Biochemist: The target is a transcriptional regulator from Micrococcales, possibly just one domain, and the binder is a nanobody.

Target: MPELAVNEVLHAPVRLNIMAALASIGPGDRISYSRLQEVLEVTSGNLTSHLRKLEEAGYIHQEKRFVKRSPVTEVRLSKRGLREFDSYIEQLRGFLDGVDECRTQTSGHPHDARTR

Starting nanobody: QVQLVETGGGLVQTGGSLRLSCKASGRTSYVAAIGWFRQAPGKERDFVAKIKASSGRTTYADSVKGRFTISRDNASNMVYLLMNNLKPEDTAVYYCAADVNPFALSDEAEQYLYWGQGTQVTVSS

A model of the two together, with the target as the first chain:
């Protein structure tokens, strides 16, 4: 059975999705709280709690700003957050690839070859 | 950031075929799935098909199953939508979209973070 070293902060699906969004954007850019909530299937209370946990771990930064006279919270990835996310995702992909290799293939998947 | 550019749209007769292309660039290693959506005038964006980056598994809307094929060329970083047996109801603007959720579970447009500009497909009688 493949082994996955659990990162307790990134283990939660919502926190992993937040980090995936931030990593795709890049550490030099920001995304608003409202855009994150729109992309993620979470309530605002839930998102706030997860962002706090990520910030406490040093993985993200949150900044409050005013845009068109409305308060906006913007989120960006830290350098440590990027390193930890990349490491965890590499491990997760290795784990999932190992599980997939153990499964019986039941469809014409991308290589046209069938495996047992 | 991730950029997506669609090409290959156009005018085609009922029963014809067309192949759409989506070129992804930028931070593409963080893309979990590429999907195609379509939007007819006055309607919401509807899911058409997706392909997962890691496994290559594909998912299709019922309305296009058996007629459309989504595929990926790893060497060119391209995703294709081959559309066969086209019908007038397939007329729409077709969008390529990228989902960064590591599990790539959603067929809902709202869950896709990145979008191309769209390409028009028109199927004439």
């Amino acid at each position: 059975m493949p082994e996955l070293a659990v990162n307790e902060v990134l283990h939660a699906p919502v926190r992993l999705n937040i980090m995936a969004a931030l990593a795709s954007i890049g550490p030099g850019d920001r995304i608003s709280y409202s855009r994150l909530q729109e992309v993620l299937e979470v309530t605002s209370g839930n998102l706030t709690s997860h962002l706090r946990k990520l910030e406490e771990a040093g993985y993200i930064h949150q900044e409050k700003r005013f845009v068109k006279r409305s308060p906006v919270t913007e989120v960006r990835l830290s350098k440590r957050g990027l390193r930890e996310f990349d490491s965890y995702i590499e491990q997760l992909r290795g784990f999932l690839d190992g599980v997939d290799e153990c499964r019986t293939q039941t469809s014409g998947h991308p290589h046209d070859a069938r495996t047992r | 950031q991730v950029q997506l550019v669609e090409t290959g749209g156009g005018l085609v007769q009922t029963g014809g075929s067309l192949r759409l292309s989506c070129k992804a660039s930028g931070r593409t290693s963080y893309v979990a799935a590429i999907g195609w959506f379509r939007q007819a005038p006055g309607k919401e964006r509807d899911f058409v098909a997706k392909i997962k980056a890691s496994s290559g598994r594909t998912t299709y809307a019922d309305s296009v199953k058996g007629r459309f094929t989504i595929s990926r060329d790893n060497a060119s970083n391209m995703v294709y939508l081959l559309m066969n047996n086209l019908k007038p109801e397939d007329t729409a603007v077709y969008y390529c979209a990228a989902d960064v959720n590591p599990f790539a579970l959603s067929d809902e447009a709202e869950q896709y973070l990145y979008w191309g500009q769209g390409t028009q497909v028109t199927v004439s009688s």

Where is the site?

Structural biologist: Mostly on target helices, around P13 to I25, R35 to L40 and L82 to I89, plus nearby loops. Numbering is sequential along each chain. All structures and outcomes here are computed, and real binding may differ.

Biochemist: Each candidate mutates the parent, the best nanobody so far. What about Y30->K, V100->L, Y112->G and Y114->G?

Structural biologist: That ranks far worse, with no reliable pose. In the parent, CDR1's Y30 lies against target A23, S24, F85 and D86, while CDR3's Y114 hydrogen-bonds to target S24 and I25. Losing those rings may matter, but no mutation is isolated.

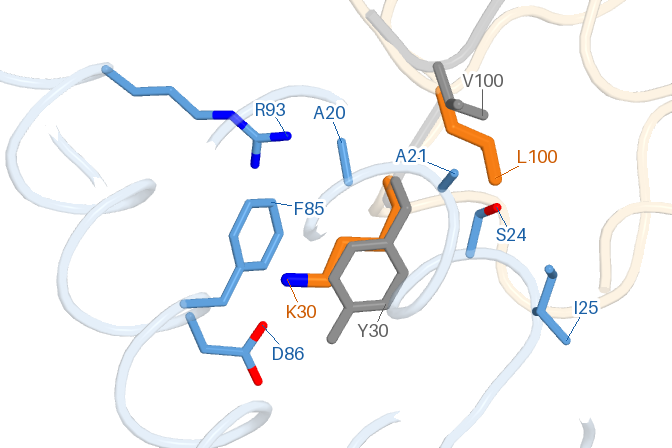
Y30->K and V100->L overlaid on the parent's pose near target S24 and D86, with old side chains gray, new ones orange and target residues blue. Only one of the repeated predictions is pictured each time, with dashes for its possible hydrogen bonds; a bond that most other predictions lack is treated as absent in the text.

Biochemist: And S29->G, S55->R and V100->I?

Structural biologist: The predicted effect is strongly negative, with no dependable placement. CDR3's V100 sits against target A21 and S24, where isoleucine may be too large. Glycine could also loosen CDR1.

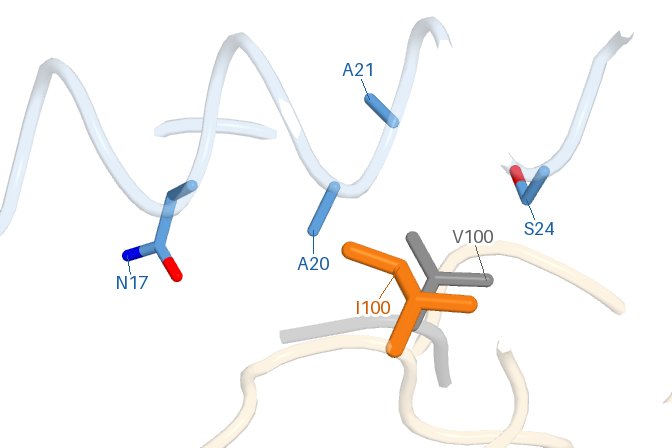
V100->I beside target A21 and S24.

Biochemist: What about D107->N, E110->K and L113->M in CDR3?

Structural biologist: This is predicted to strengthen binding and becomes the parent. E110 only grazed target E38 and V39, whereas lysine forms a salt bridge with target E41. Methionine keeps leucine's contacts and reaches target I25. N107 has no lasting contact, but shedding negative charge plausibly suits this acidic patch.

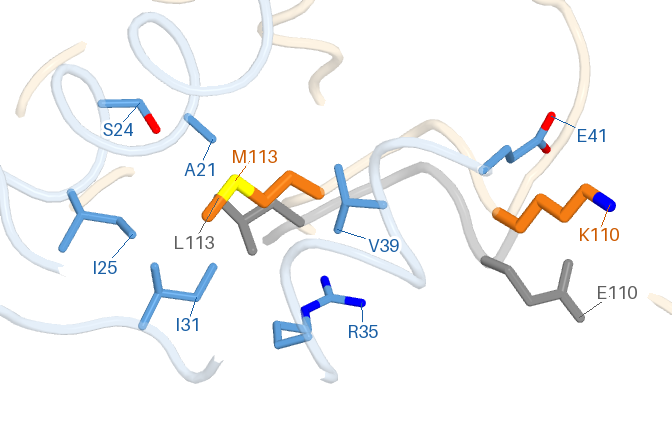
L113->M and E110->K near target I25 and E41.

Biochemist: Y30->D with Y112->L?

Structural biologist: A much weaker binder is expected, and its position is uncertain. Y30 hydrogen-bonds to target D86, which aspartate would probably repel. Y112 has no stable target contact in this parent.

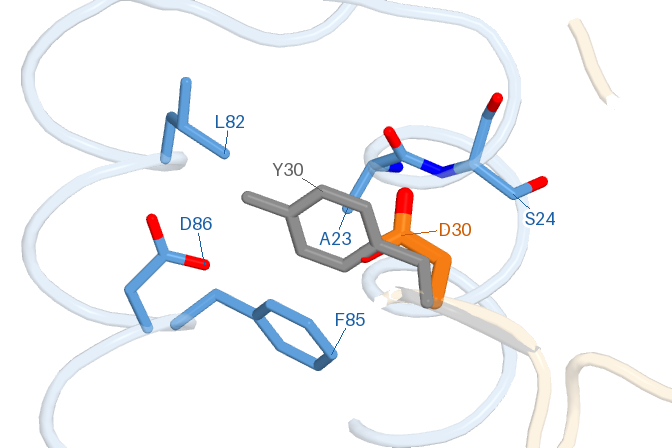
Y30->D overlaid on the parent's pose near target F85 and D86.

Biochemist: Y30->V with A32->I?

Structural biologist: It ranks much worse, without a convincing complex. Valine lacks tyrosine's reach and hydroxyl, while isoleucine adds bulk at a CDR1 position away from the contacts.

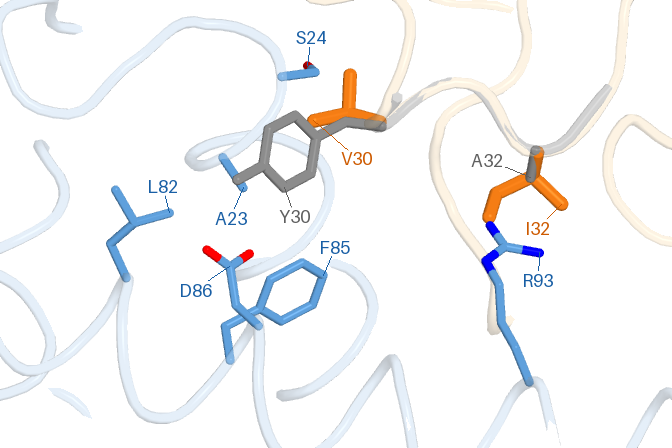
Y30->V and A32->I overlaid on the parent's pose near target F85 and D86.

Biochemist: Y30->R with S55->K?

Structural biologist: Binding is predicted to weaken sharply, and no pose is trustworthy. Arginine could pair with target D86, but may not replace the ring's packing against target F85. CDR2's S55 has no steady contact to lose.

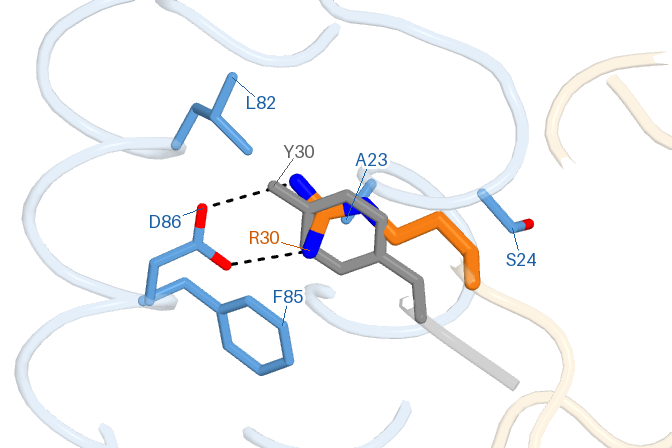
Y30->R beside target F85 and D86.

Biochemist: How about Y30->H, F103->L, E108->I and M113->N?

Structural biologist: The predicted effect is heavily negative, leaving the pose unresolved. Histidine is shorter than tyrosine, leucine removes the ring against target L16 and L92, and asparagine is a polar substitute beside target A21 and I25. Any could contribute.

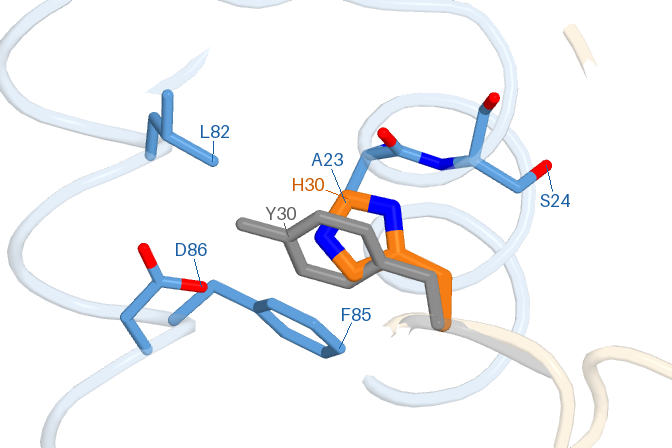
Y30->H overlaid on the parent's pose near target F85 and D86.

Biochemist: N101->S and Y114->L?

Structural biologist: This candidate ranks far lower and has no credible pose. Serine shortens a side chain resting on target N17, and leucine lacks the hydroxyl that tyrosine can offer target S24.

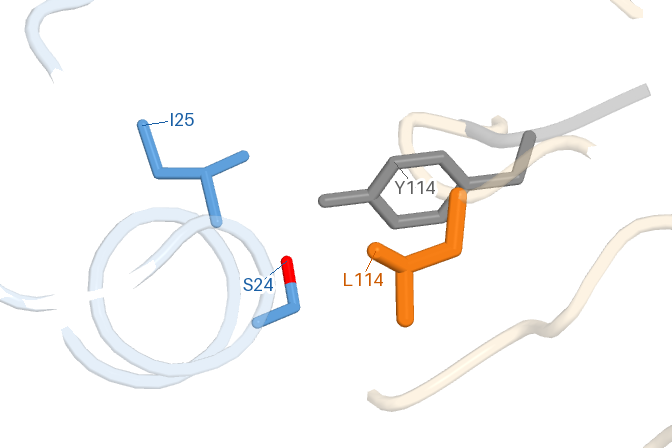
Y114->L beside target S24 and I25.

Biochemist: V100->Y, K110->T and Y114->H?

Structural biologist: They are predicted to weaken binding greatly, with no settled arrangement. Tyrosine may crowd target A21, threonine cannot make the salt bridge to target E41, and histidine may fall short of target S24.

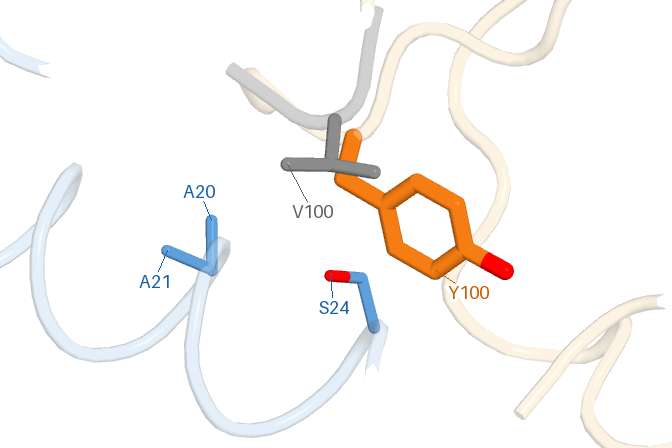
V100->Y beside target A21 and S24.

Biochemist: R27->P, N101->S, P102->N and F103->H?

Structural biologist: The result ranks far worse, and the complex is ill-defined. Proline cannot donate R27's hydrogen bond to the target's A23 backbone. P102 and F103 cover hydrophobic target residues, including L16, so making both polar may be costly.

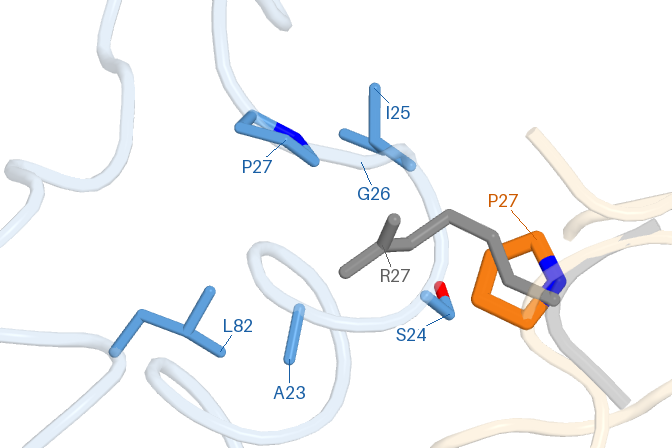
R27->P near target A23, S24 and G26.

Biochemist: P102->I with A104->V?

Structural biologist: This is expected to be a stronger binder and is carried forward. Isoleucine keeps target L16 and A20, trades I89 for F85, and forms a backbone hydrogen bond to target N17, perhaps because it has the amide hydrogen proline lacks. Nanobody N101 gains hydrogen bonds to target N17 and V39, although K110's salt bridge goes. V104 makes no persistent contact.

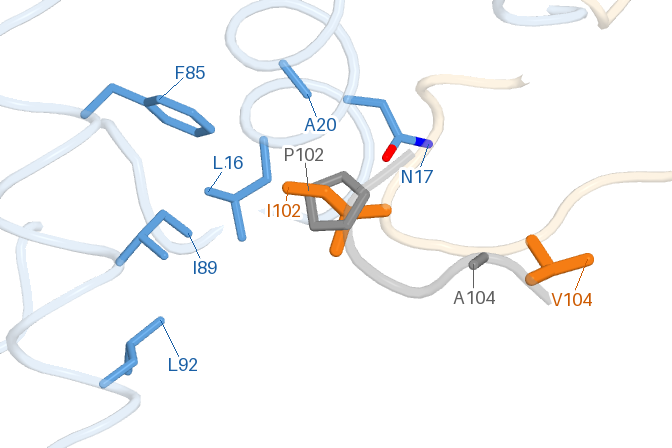
P102->I and A104->V near target L16, N17 and F85.

Biochemist: K110->R with M113->W?

Structural biologist: The predicted effect is strongly negative. Arginine restores the bridge to target E41, and tryptophan trades target I25 for I31 and L36. But N101 loses its hydrogen bonds and I102 leaves target F85, suggesting that the added bulk displaces CDR3.

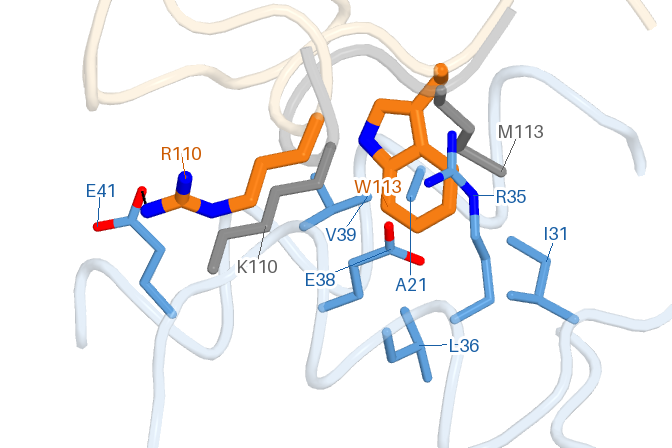
M113->W and K110->R near target I31, L36 and E41.

Biochemist: S29->K, A53->L, F103->N and Q111->I?

Structural biologist: Together they rank better, giving a new parent. K29 adds a salt bridge to target D86. N103 exchanges packing on target P13 and L16 for a hydrogen bond to P13's backbone. I111 rests on target V39 and E41, which glutamine only brushed. L53 has no steady contact, and the credit cannot be divided.

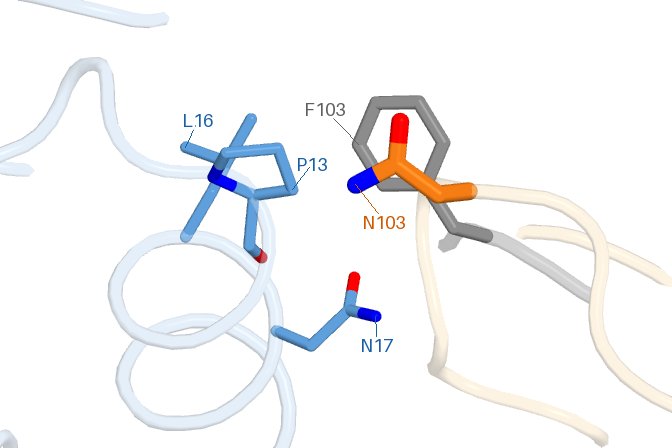
F103->N beside target P13, L16 and N17.

Biochemist: R27->F, N103->Y, L105->H and I111->V?

Structural biologist: This is predicted to weaken binding. The new rings pack against the target but give up hydrogen bonds to its A23 and P13 backbones. H105 loses leucine's contact with target L40, and the shorter V111 misses target V39.

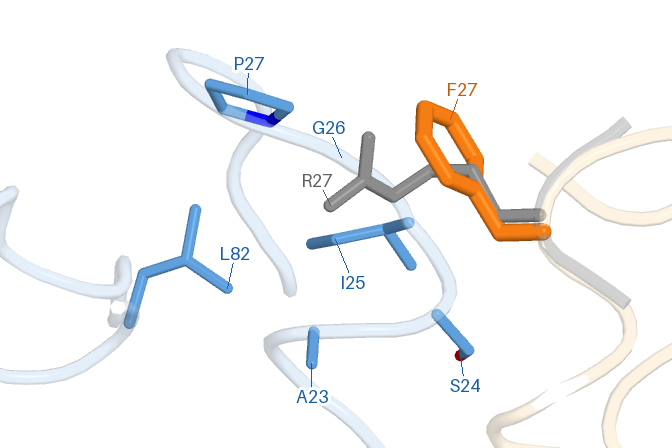
R27->F near target A23 through P27.

Biochemist: R27->Y, V100->F and K110->G?

Structural biologist: A far weaker binder is expected. Y27 retains only target S24, and G110 loses target E38. F100 moves from target A21 to A20 and S24, while I102 and Y30 respectively lose packing there, suggesting that the ring crowds its neighbours.

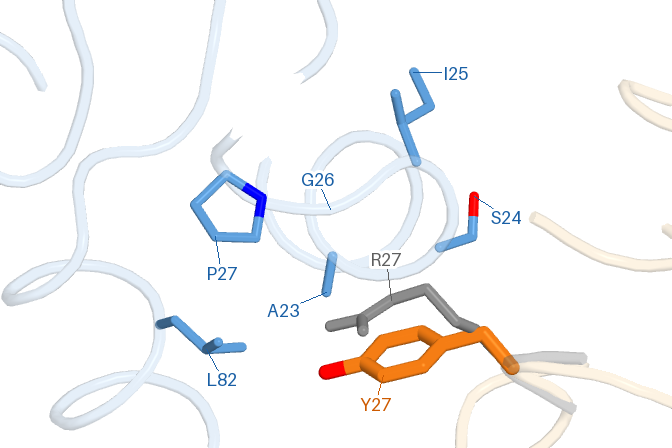
R27->Y near target A23 and S24.

Biochemist: N101->G with E108->D?

Structural biologist: It ranks worse. Glycine loses the hydrogen bonds to target N17 and V39, and I102 slips off target A20 and F85, so asparagine probably steadies the loop. D108 still puts negative charge near target E41.

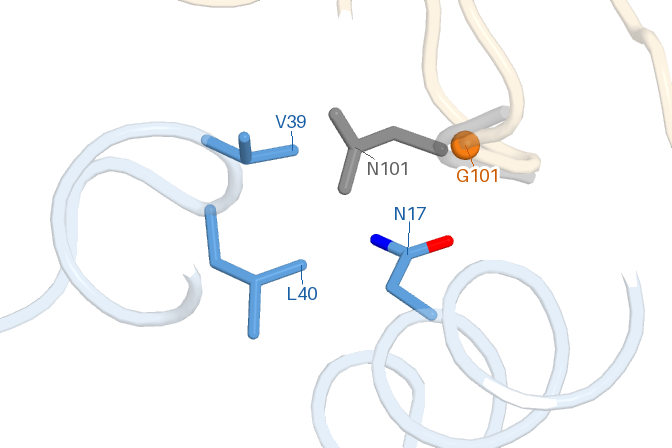
N101->G near target N17 and V39.

Biochemist: Which design is best overall?

Structural biologist: The parent carrying S29->K, A53->L, P102->I, F103->N, A104->V, D107->N, E110->K, Q111->I and L113->M. It ranks far better than the start, with a confidently predicted interface.

Final nanobody: QVQLVETGGGLVQTGGSLRLSCKASGRTKYVAAIGWFRQAPGKERDFVAKIKLSSGRTTYADSVKGRFTISRDNASNMVYLLMNNLKPEDTAVYYCAADVNINVLSNEAKIYMYWGQGTQVTVSS

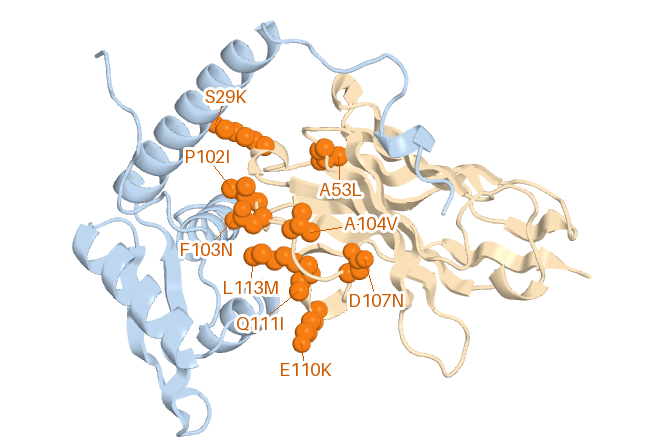
The final complex, with target pale blue, nanobody pale orange and changed side chains as orange spheres.

Biochemist: What does this target want from a binder?

Structural biologist: The predictions favor tyrosines at nanobody positions 30 and 114, combining packing with hydrogen bonds to target D86 and S24 respectively. They favor R27 and asparagines at 101 and 103 for hydrogen bonding, and lysines at 29 and 110 near target acids. Hydrophobic contacts come from a compact V100 and aliphatic side chains at 102, 105 and 111, with methionine at 113.

They disfavor replacing either of those tyrosines, enlarging position 100, shortening 101, or placing rings at 27 or 113. Since mutations always come in groups, each preference is an inference, but extra packing repeatedly fails to help when existing hydrogen bonds are lost along with neighbouring contacts.